# Shaping a nanobody interface with a GRAM domain-containing protein

The target is a GRAM domain-containing protein: MKDESLSPEGTYAIRFDVFEVRMSHWVEVPGIFRLADDALLFDLRGEVWSAGPIAWLSDSVVQLSVRRYPGRVSCELVLNLQVGRGVAICGTNRFEGALSALENWVRRQ

The starting binder is a nanobody, numbered sequentially along the chain, as is the target: EVQLVESGGGLVQPGGSLTLSCAASGSTSSIVFMAWYRQAPGKKRELVAGILLESITDYMDSVKGRFTISRDNAKNSVYLQMNSLRAEDTAVYYCAAGGLLTGRAKLYWGQGTLVTVSS

All structures and outcomes here are computed predictions, and none has been confirmed by experiment.

## Contacts across the three CDR loops

If the binder is given G99S, in CDR3, it is predicted to bind about as well as the starting design. G99 only grazes the target's Q63, and the serine finds no lasting partner. The binder's neighboring L100 gains a contact with the target's I89, to no evident advantage, so the starting design stays.

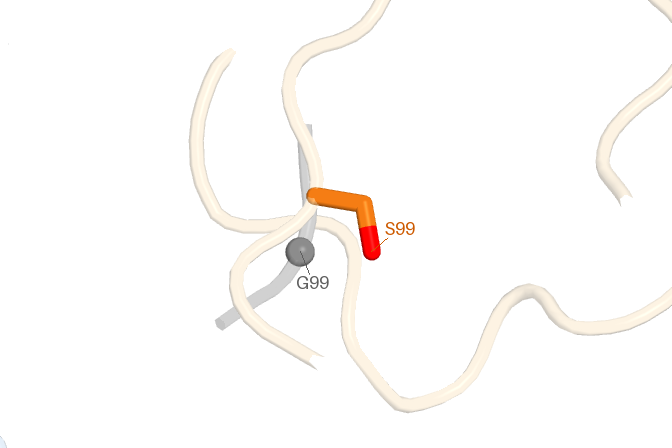
The G99S site, with no target residue near enough to draw; in all close-ups the old side chain is gray, the new one orange and target residues blue. Dashes in these pictures mark polar contacts in a single prediction; only those that persist from model to model count as bonds in the text.

D58M, in CDR2, appears to impair predicted binding. D58 forms a hydrogen bond with S60 in a target loop, whereas the methionine variant cannot be placed reliably on the target. Exchanging a short polar side chain for a long nonpolar one plausibly costs that bond. D58 is kept.

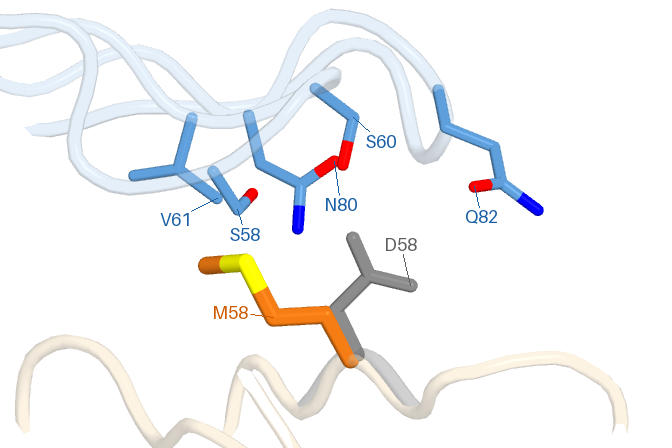
D58M, laid onto the earlier design's pose, with target residues S58, S60, V61, N80 and Q82.

The L101F variant's affinity is estimated to be higher than that of the starting design. In CDR3, L101 has no consistent contact, and the phenylalanine merely brushes the target's Q63 and E76. Elsewhere, the binder's V32 now packs against the target's V78, and its I56 against the target's N80 and V83. The benefit may therefore be indirect, through the way the binder sits. This becomes the best design so far.

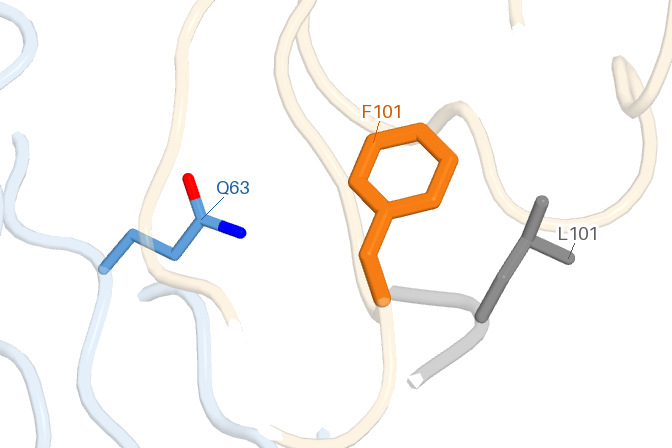
L101F beside the target's Q63.

V32E, in CDR1, is predicted to disfavor complex formation. V32 rests on the target's V78 and V87, two nonpolar strand residues, while the glutamate instead forms a salt bridge with the target's R94. An ion pair must repay the cost of stripping water from its charges, and this one seems a poor trade for hydrophobic packing. V32 remains.

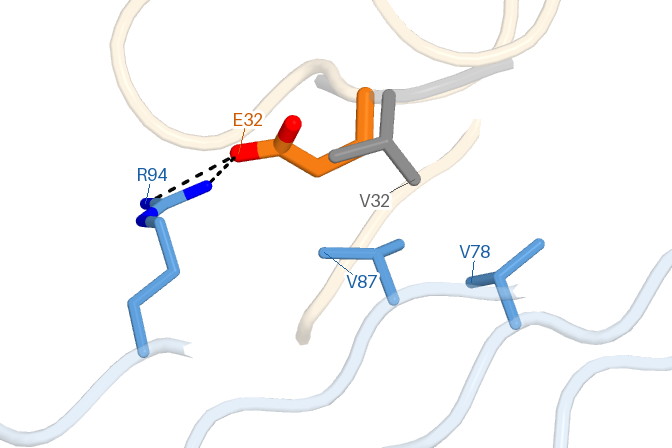
V32E with target residues V78, V87 and R94.

When T102P and R104Q are introduced together into CDR3, modelled binding improves. The contacts do not explain why: binder position 102 still skims the target's E76, and position 104 keeps its backbone hydrogen bond to the target's Q63. Proline restricts a loop's motion and glutamine removes a positive charge, but neither edit can be credited separately. Both are carried forward.

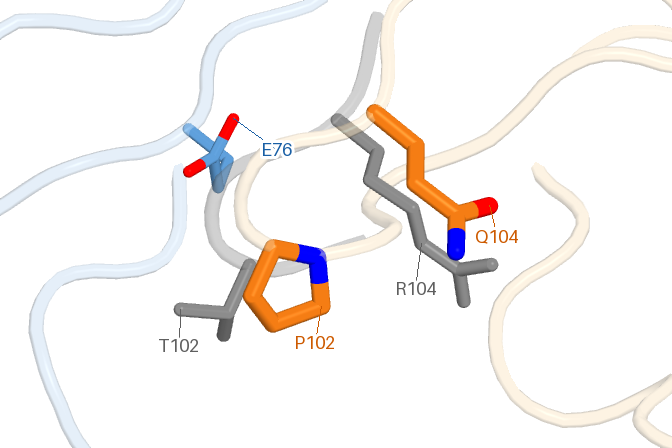
T102P and R104Q with the target's E76.

The pair L52D and G99N is predicted to be highly detrimental to binding, relative to the best design so far. Beforehand, the binder's L52 lies against the target's V78 and N80, and the backbone of G99 hydrogen-bonds to the target's Q63. Afterward, no dependable binding arrangement emerges. A charge on a nonpolar surface could be responsible, as could the loss of glycine's flexibility. Neither edit is kept.

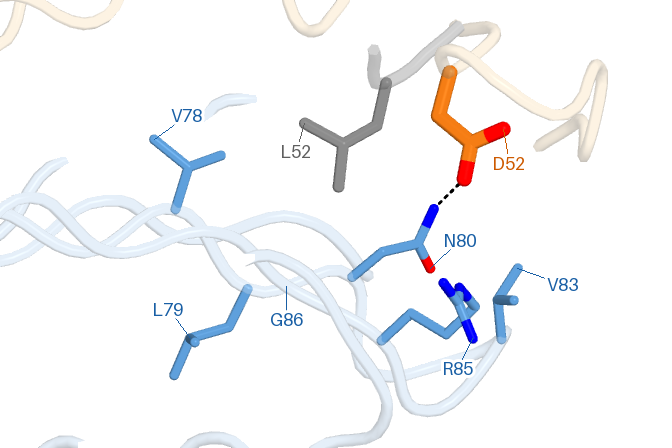
L52D among target residues including V78, N80, V83 and R85.

## The target surface around L57 to V61

If the binder is given D58G, it is expected to bind much more weakly. Glycine has no side chain to replace the aspartate's hydrogen bond to the target's S60, and the variant's position on the target is uncertain. Since both methionine and glycine fare poorly, the missing polar group is a likelier explanation than crowding alone. The edit is dropped.

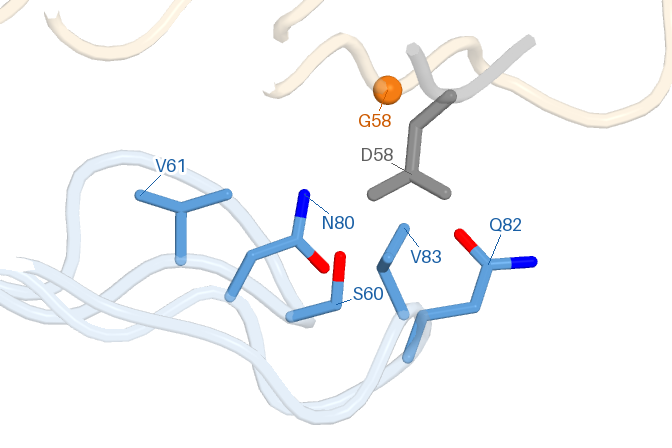
D58G with target residues S60, V61, N80, Q82 and V83.

D58V appears to impair modelled binding severely. Valine packs against the target's V61 in place of the hydrogen bond to the target's S60. Other contacts disappear as well: those of the binder's V32, F33 and L52 with the target's V78, V61 and N80, respectively. This suggests that a polar contact at binder position 58 helps align the surrounding hydrophobic side chains. D58 again stays.

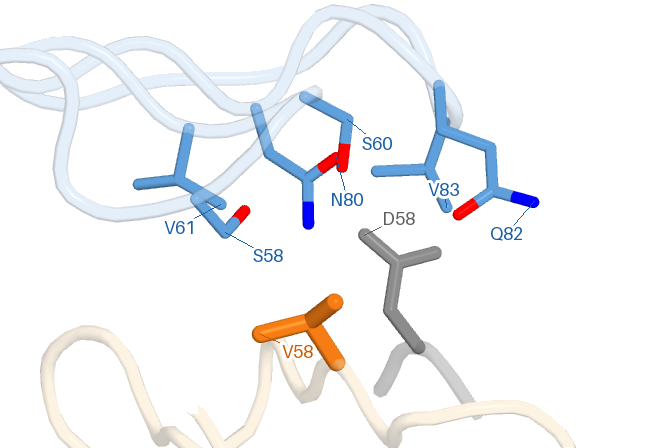
D58V with target residues including S58, S60, V61 and N80.

The F33W variant's affinity is estimated to exceed that of the best design so far. Both aromatic side chains reach from CDR1 to the target's L57 and V61, and the larger tryptophan may cover this nonpolar patch more fully. A backbone hydrogen bond to the target's Q63 also passes from the binder's Q104 to its K106, while the binder's L52 loses touch with the target's N80. W33 is carried forward.

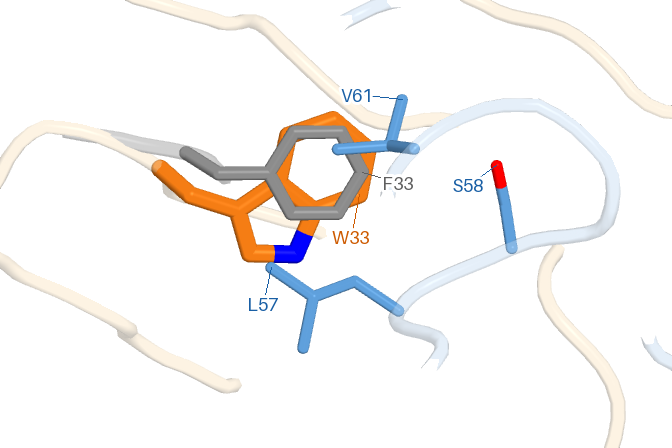
F33W with target residues L57, S58 and V61.

## The face of the target's strands

G99S, now made in the design carrying W33, F101, P102 and Q104, is predicted to disfavor complex formation. Serine preserves glycine's backbone hydrogen bond to the target's Q63, but the binder's K106 loses its bond to that residue, and the binder's L100 leaves the target's L77. The same edit is neutral in the starting design, so the loop may now depend more on glycine's freedom. G99 stays.

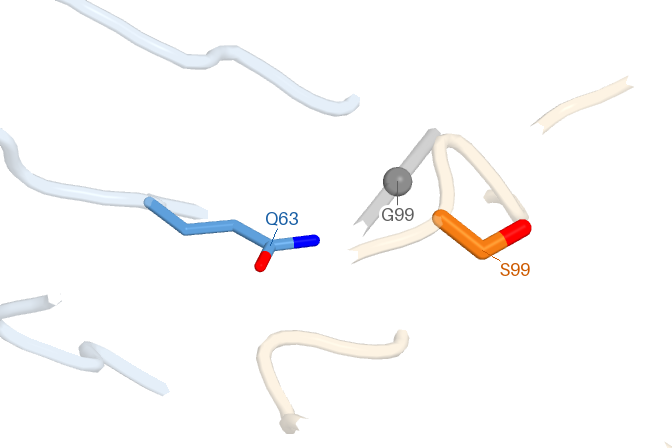
G99S beside the target's Q63.

When V32L is introduced into the best design so far, predicted binding weakens. The longer side chain meets the target's I89 instead of V78 and V87. CDR2 gains contacts, including a hydrogen bond from its S55 to the target's E96, but the binder's I56 leaves the target's V83, and its L100 leaves the target's E76 and L77. Even a modest increase in size seems to shift the fit, and V32 is retained.

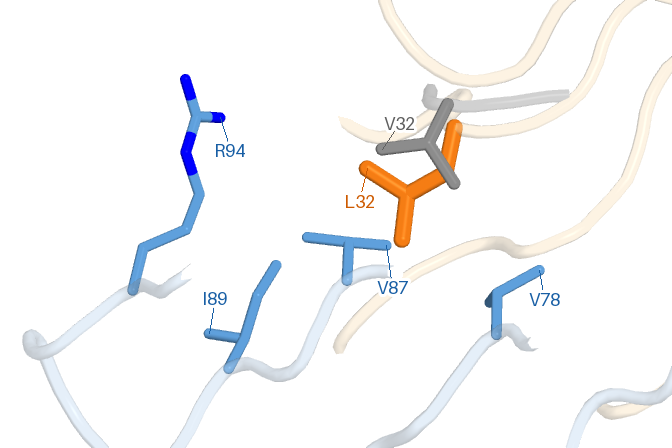
V32L with target residues V78, V87, I89 and R94.

Together, V32Y and W33L are expected to be strongly detrimental to binding. Tyrosine, like leucine before it, trades the target's V78 and V87 for I89, while L33 holds the target's L57 but no longer reaches V61. The binder's I56 and L100 also lose some packing, despite new contacts in CDR2. Too much bulk at one position and too little at the next may both contribute. Neither edit is carried forward.

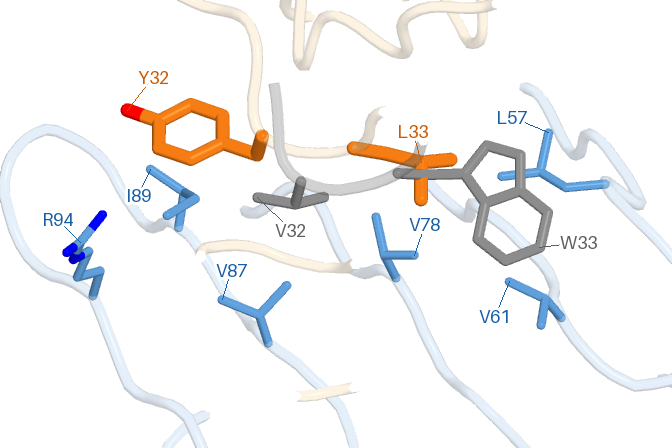
V32Y and W33L with target residues including L57, V61, V78, V87 and I89.

If the binder is given I56F and Q104N, it is predicted to bind less well. In CDR2, phenylalanine keeps isoleucine's contacts with the target's V83 and R85 but loses N80. In CDR3, the shorter asparagine grazes only the target's Q63, where glutamine also brushes S65 and E76. The binder's K106 loses its backbone bond to the target's Q63 too. Either edit could be responsible, and both are set aside.

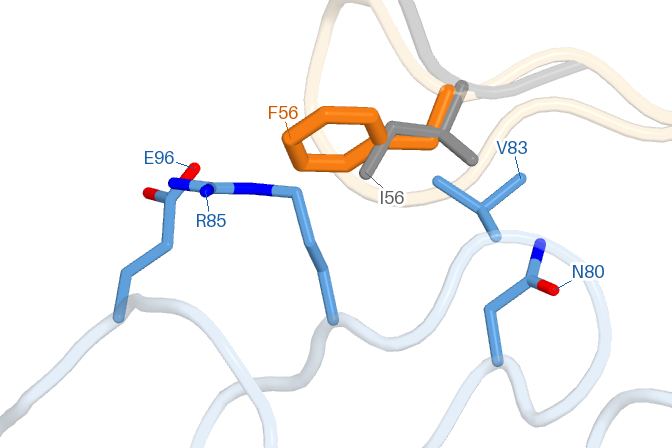
I56F with target residues N80, V83, R85 and E96.

G98V, in CDR3, appears to improve predicted binding greatly. G98 has no stable partner, whereas valine packs against the target's L57, which the binder's W33 also touches. The binder's L100 gains the target's V78, its P102 meets the target's G91, and its Q104 backbone bonds to the target's E76. Some contacts go, including backbone hydrogen bonds from the binder's G99 and G103. Valine plausibly fills unused hydrophobic space and settles the loop into a better fit. This is now the best design so far.

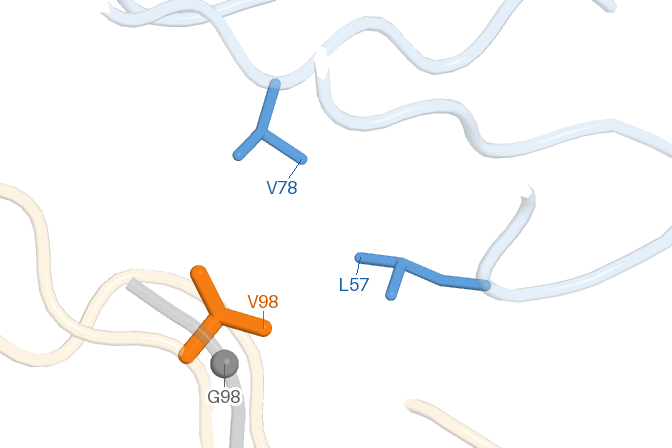
G98V with target residues L57 and V78.

The L52W variant's affinity is estimated to be far lower than that of the best design so far. Leucine contacts the target's V78 and N80, and tryptophan spreads further, onto V61, L79, G86 and V87. However, the binder's I56 loses the target's N80 and R85, and its P102 shifts from the target's G91 to I89. The large ring probably displaces its neighbors, so a wider footprint for one residue need not help the whole interface. L52 is kept.

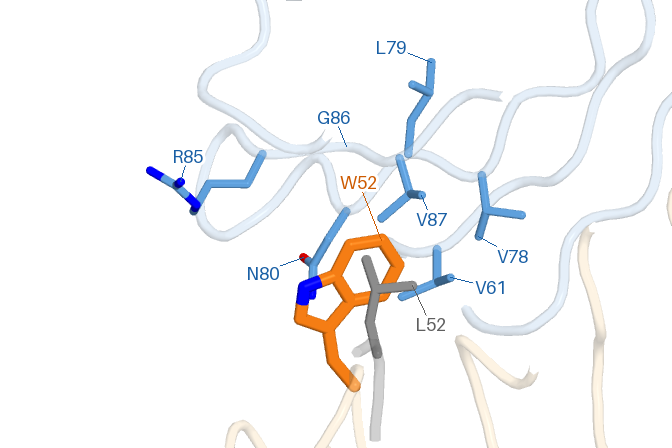
L52W among target residues including V61, V78, N80, R85 and V87.

## Along CDR2 and CDR1

D58T is predicted to leave complex formation essentially unaffected. Aspartate at this stage hydrogen-bonds to the target's S58 and S60, and threonine bonds to the target's N80 instead. Threonine resembles valine in shape but carries a hydroxyl. Although the two are tried in different backgrounds, their contrast suggests that hydrogen bonding matters more here than negative charge. With no gain, D58 stays.

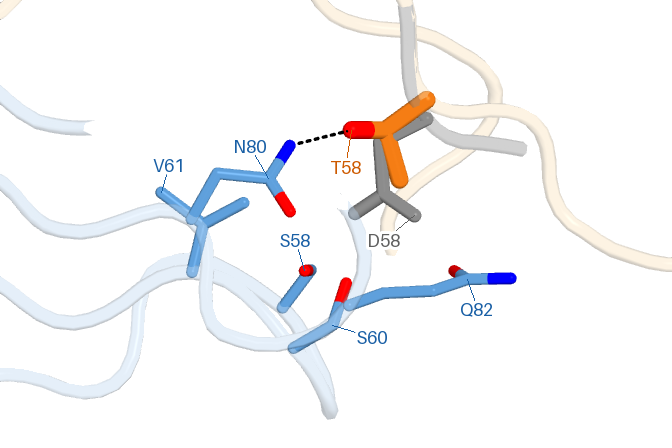
D58T with target residues S58, S60, V61, N80 and Q82.

When L53I is introduced into CDR2, modelled binding is essentially unchanged. Both isomers lie against the target's V87 and E96, so this site seems indifferent to where the side chain branches. L53 is retained.

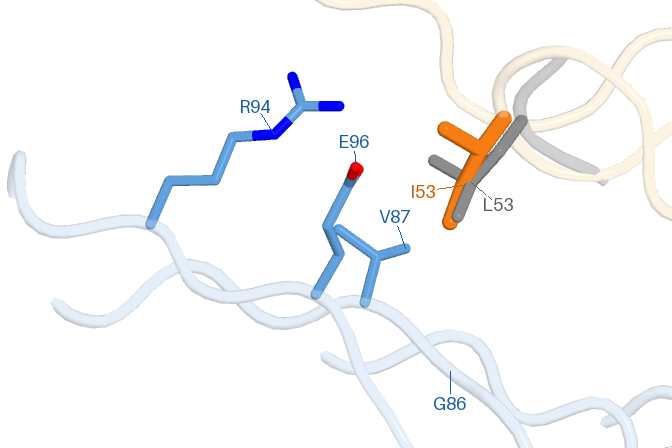
L53I with target residues G86, V87, R94 and E96.

S29W, in CDR1, is expected to be neutral for binding. Serine and tryptophan alike make only glancing contact with the target's R94. A large ring presumably offers little when it has no surface to bury, and the edit is not kept.

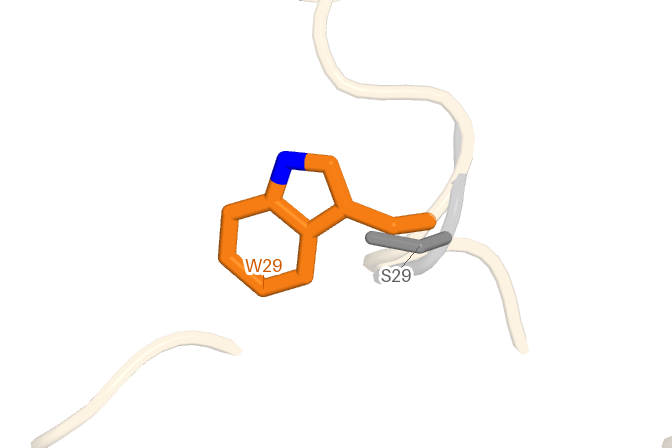
The S29W site, with no target residue near enough to draw.

If the binder is given T57Y, in CDR2, it is predicted to bind about as well as before. Either side chain only skims the target's N80. The binder's framework residue Y37 gains packing against the target's L57, without an evident benefit, so T57 remains.

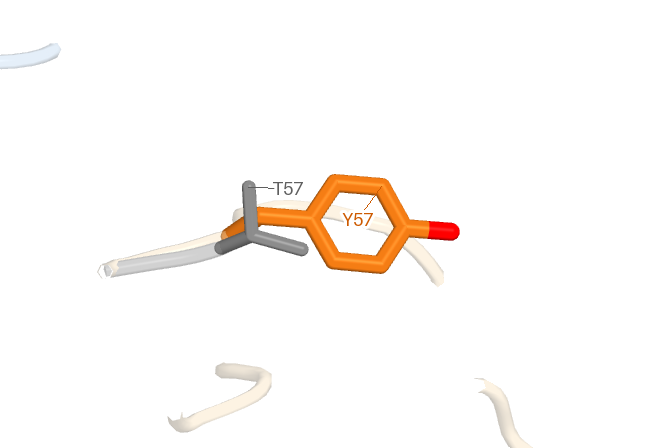
The T57Y site, where no target residue lies close enough to be shown.

## The whole interface

The best design overall carries F33W, G98V, L101F, T102P and R104Q. It is predicted to bind far better than the starting design, and its interface is modelled with confidence.

Its sequence is: EVQLVESGGGLVQPGGSLTLSCAASGSTSSIVWMAWYRQAPGKKRELVAGILLESITDYMDSVKGRFTISRDNAKNSVYLQMNSLRAEDTAVYYCAAVGLFPGQAKLYWGQGTLVTVSS

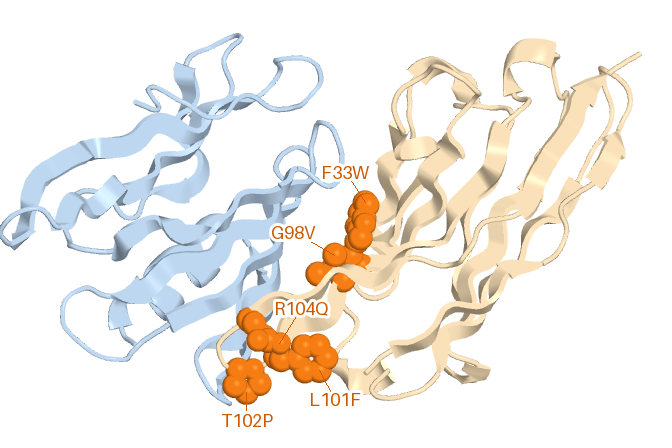
The final complex, with the target pale blue, the binder pale orange and side chains that differ from the start as orange spheres.

The predictions favor hydrophobic coverage of the target's L57 and V61. On the binder, this means a large aromatic residue at position 33 and a compact nonpolar one at 98. The framework helps at the same edge, with Y37 hydrogen-bonding to the backbone of the target's L57 and L47 resting on the target's S58.

Across the target's V78, V87 and I89 and the nearby V83, they favor aliphatic side chains of moderate size: the binder's V32, L52, I56 and L100, with leucine or isoleucine at 53. Binder position 58 is best served by a short hydrogen-bonding side chain, either aspartate or threonine. In CDR3, the favored loop keeps G99 and carries F101 with the pair P102 and Q104, while its A105 lies against the target's Q63 and E76.

The predictions argue against extra bulk at binder positions 32 and 52, a negative charge at 32 and possibly at 52, and any residue at 58 that gives up side-chain hydrogen bonding. Aromatic rings at the peripheral positions 29 and 57 bring no gain. Added bulk is most clearly favored beside the target's L57, where there appears to be nonpolar surface left to cover.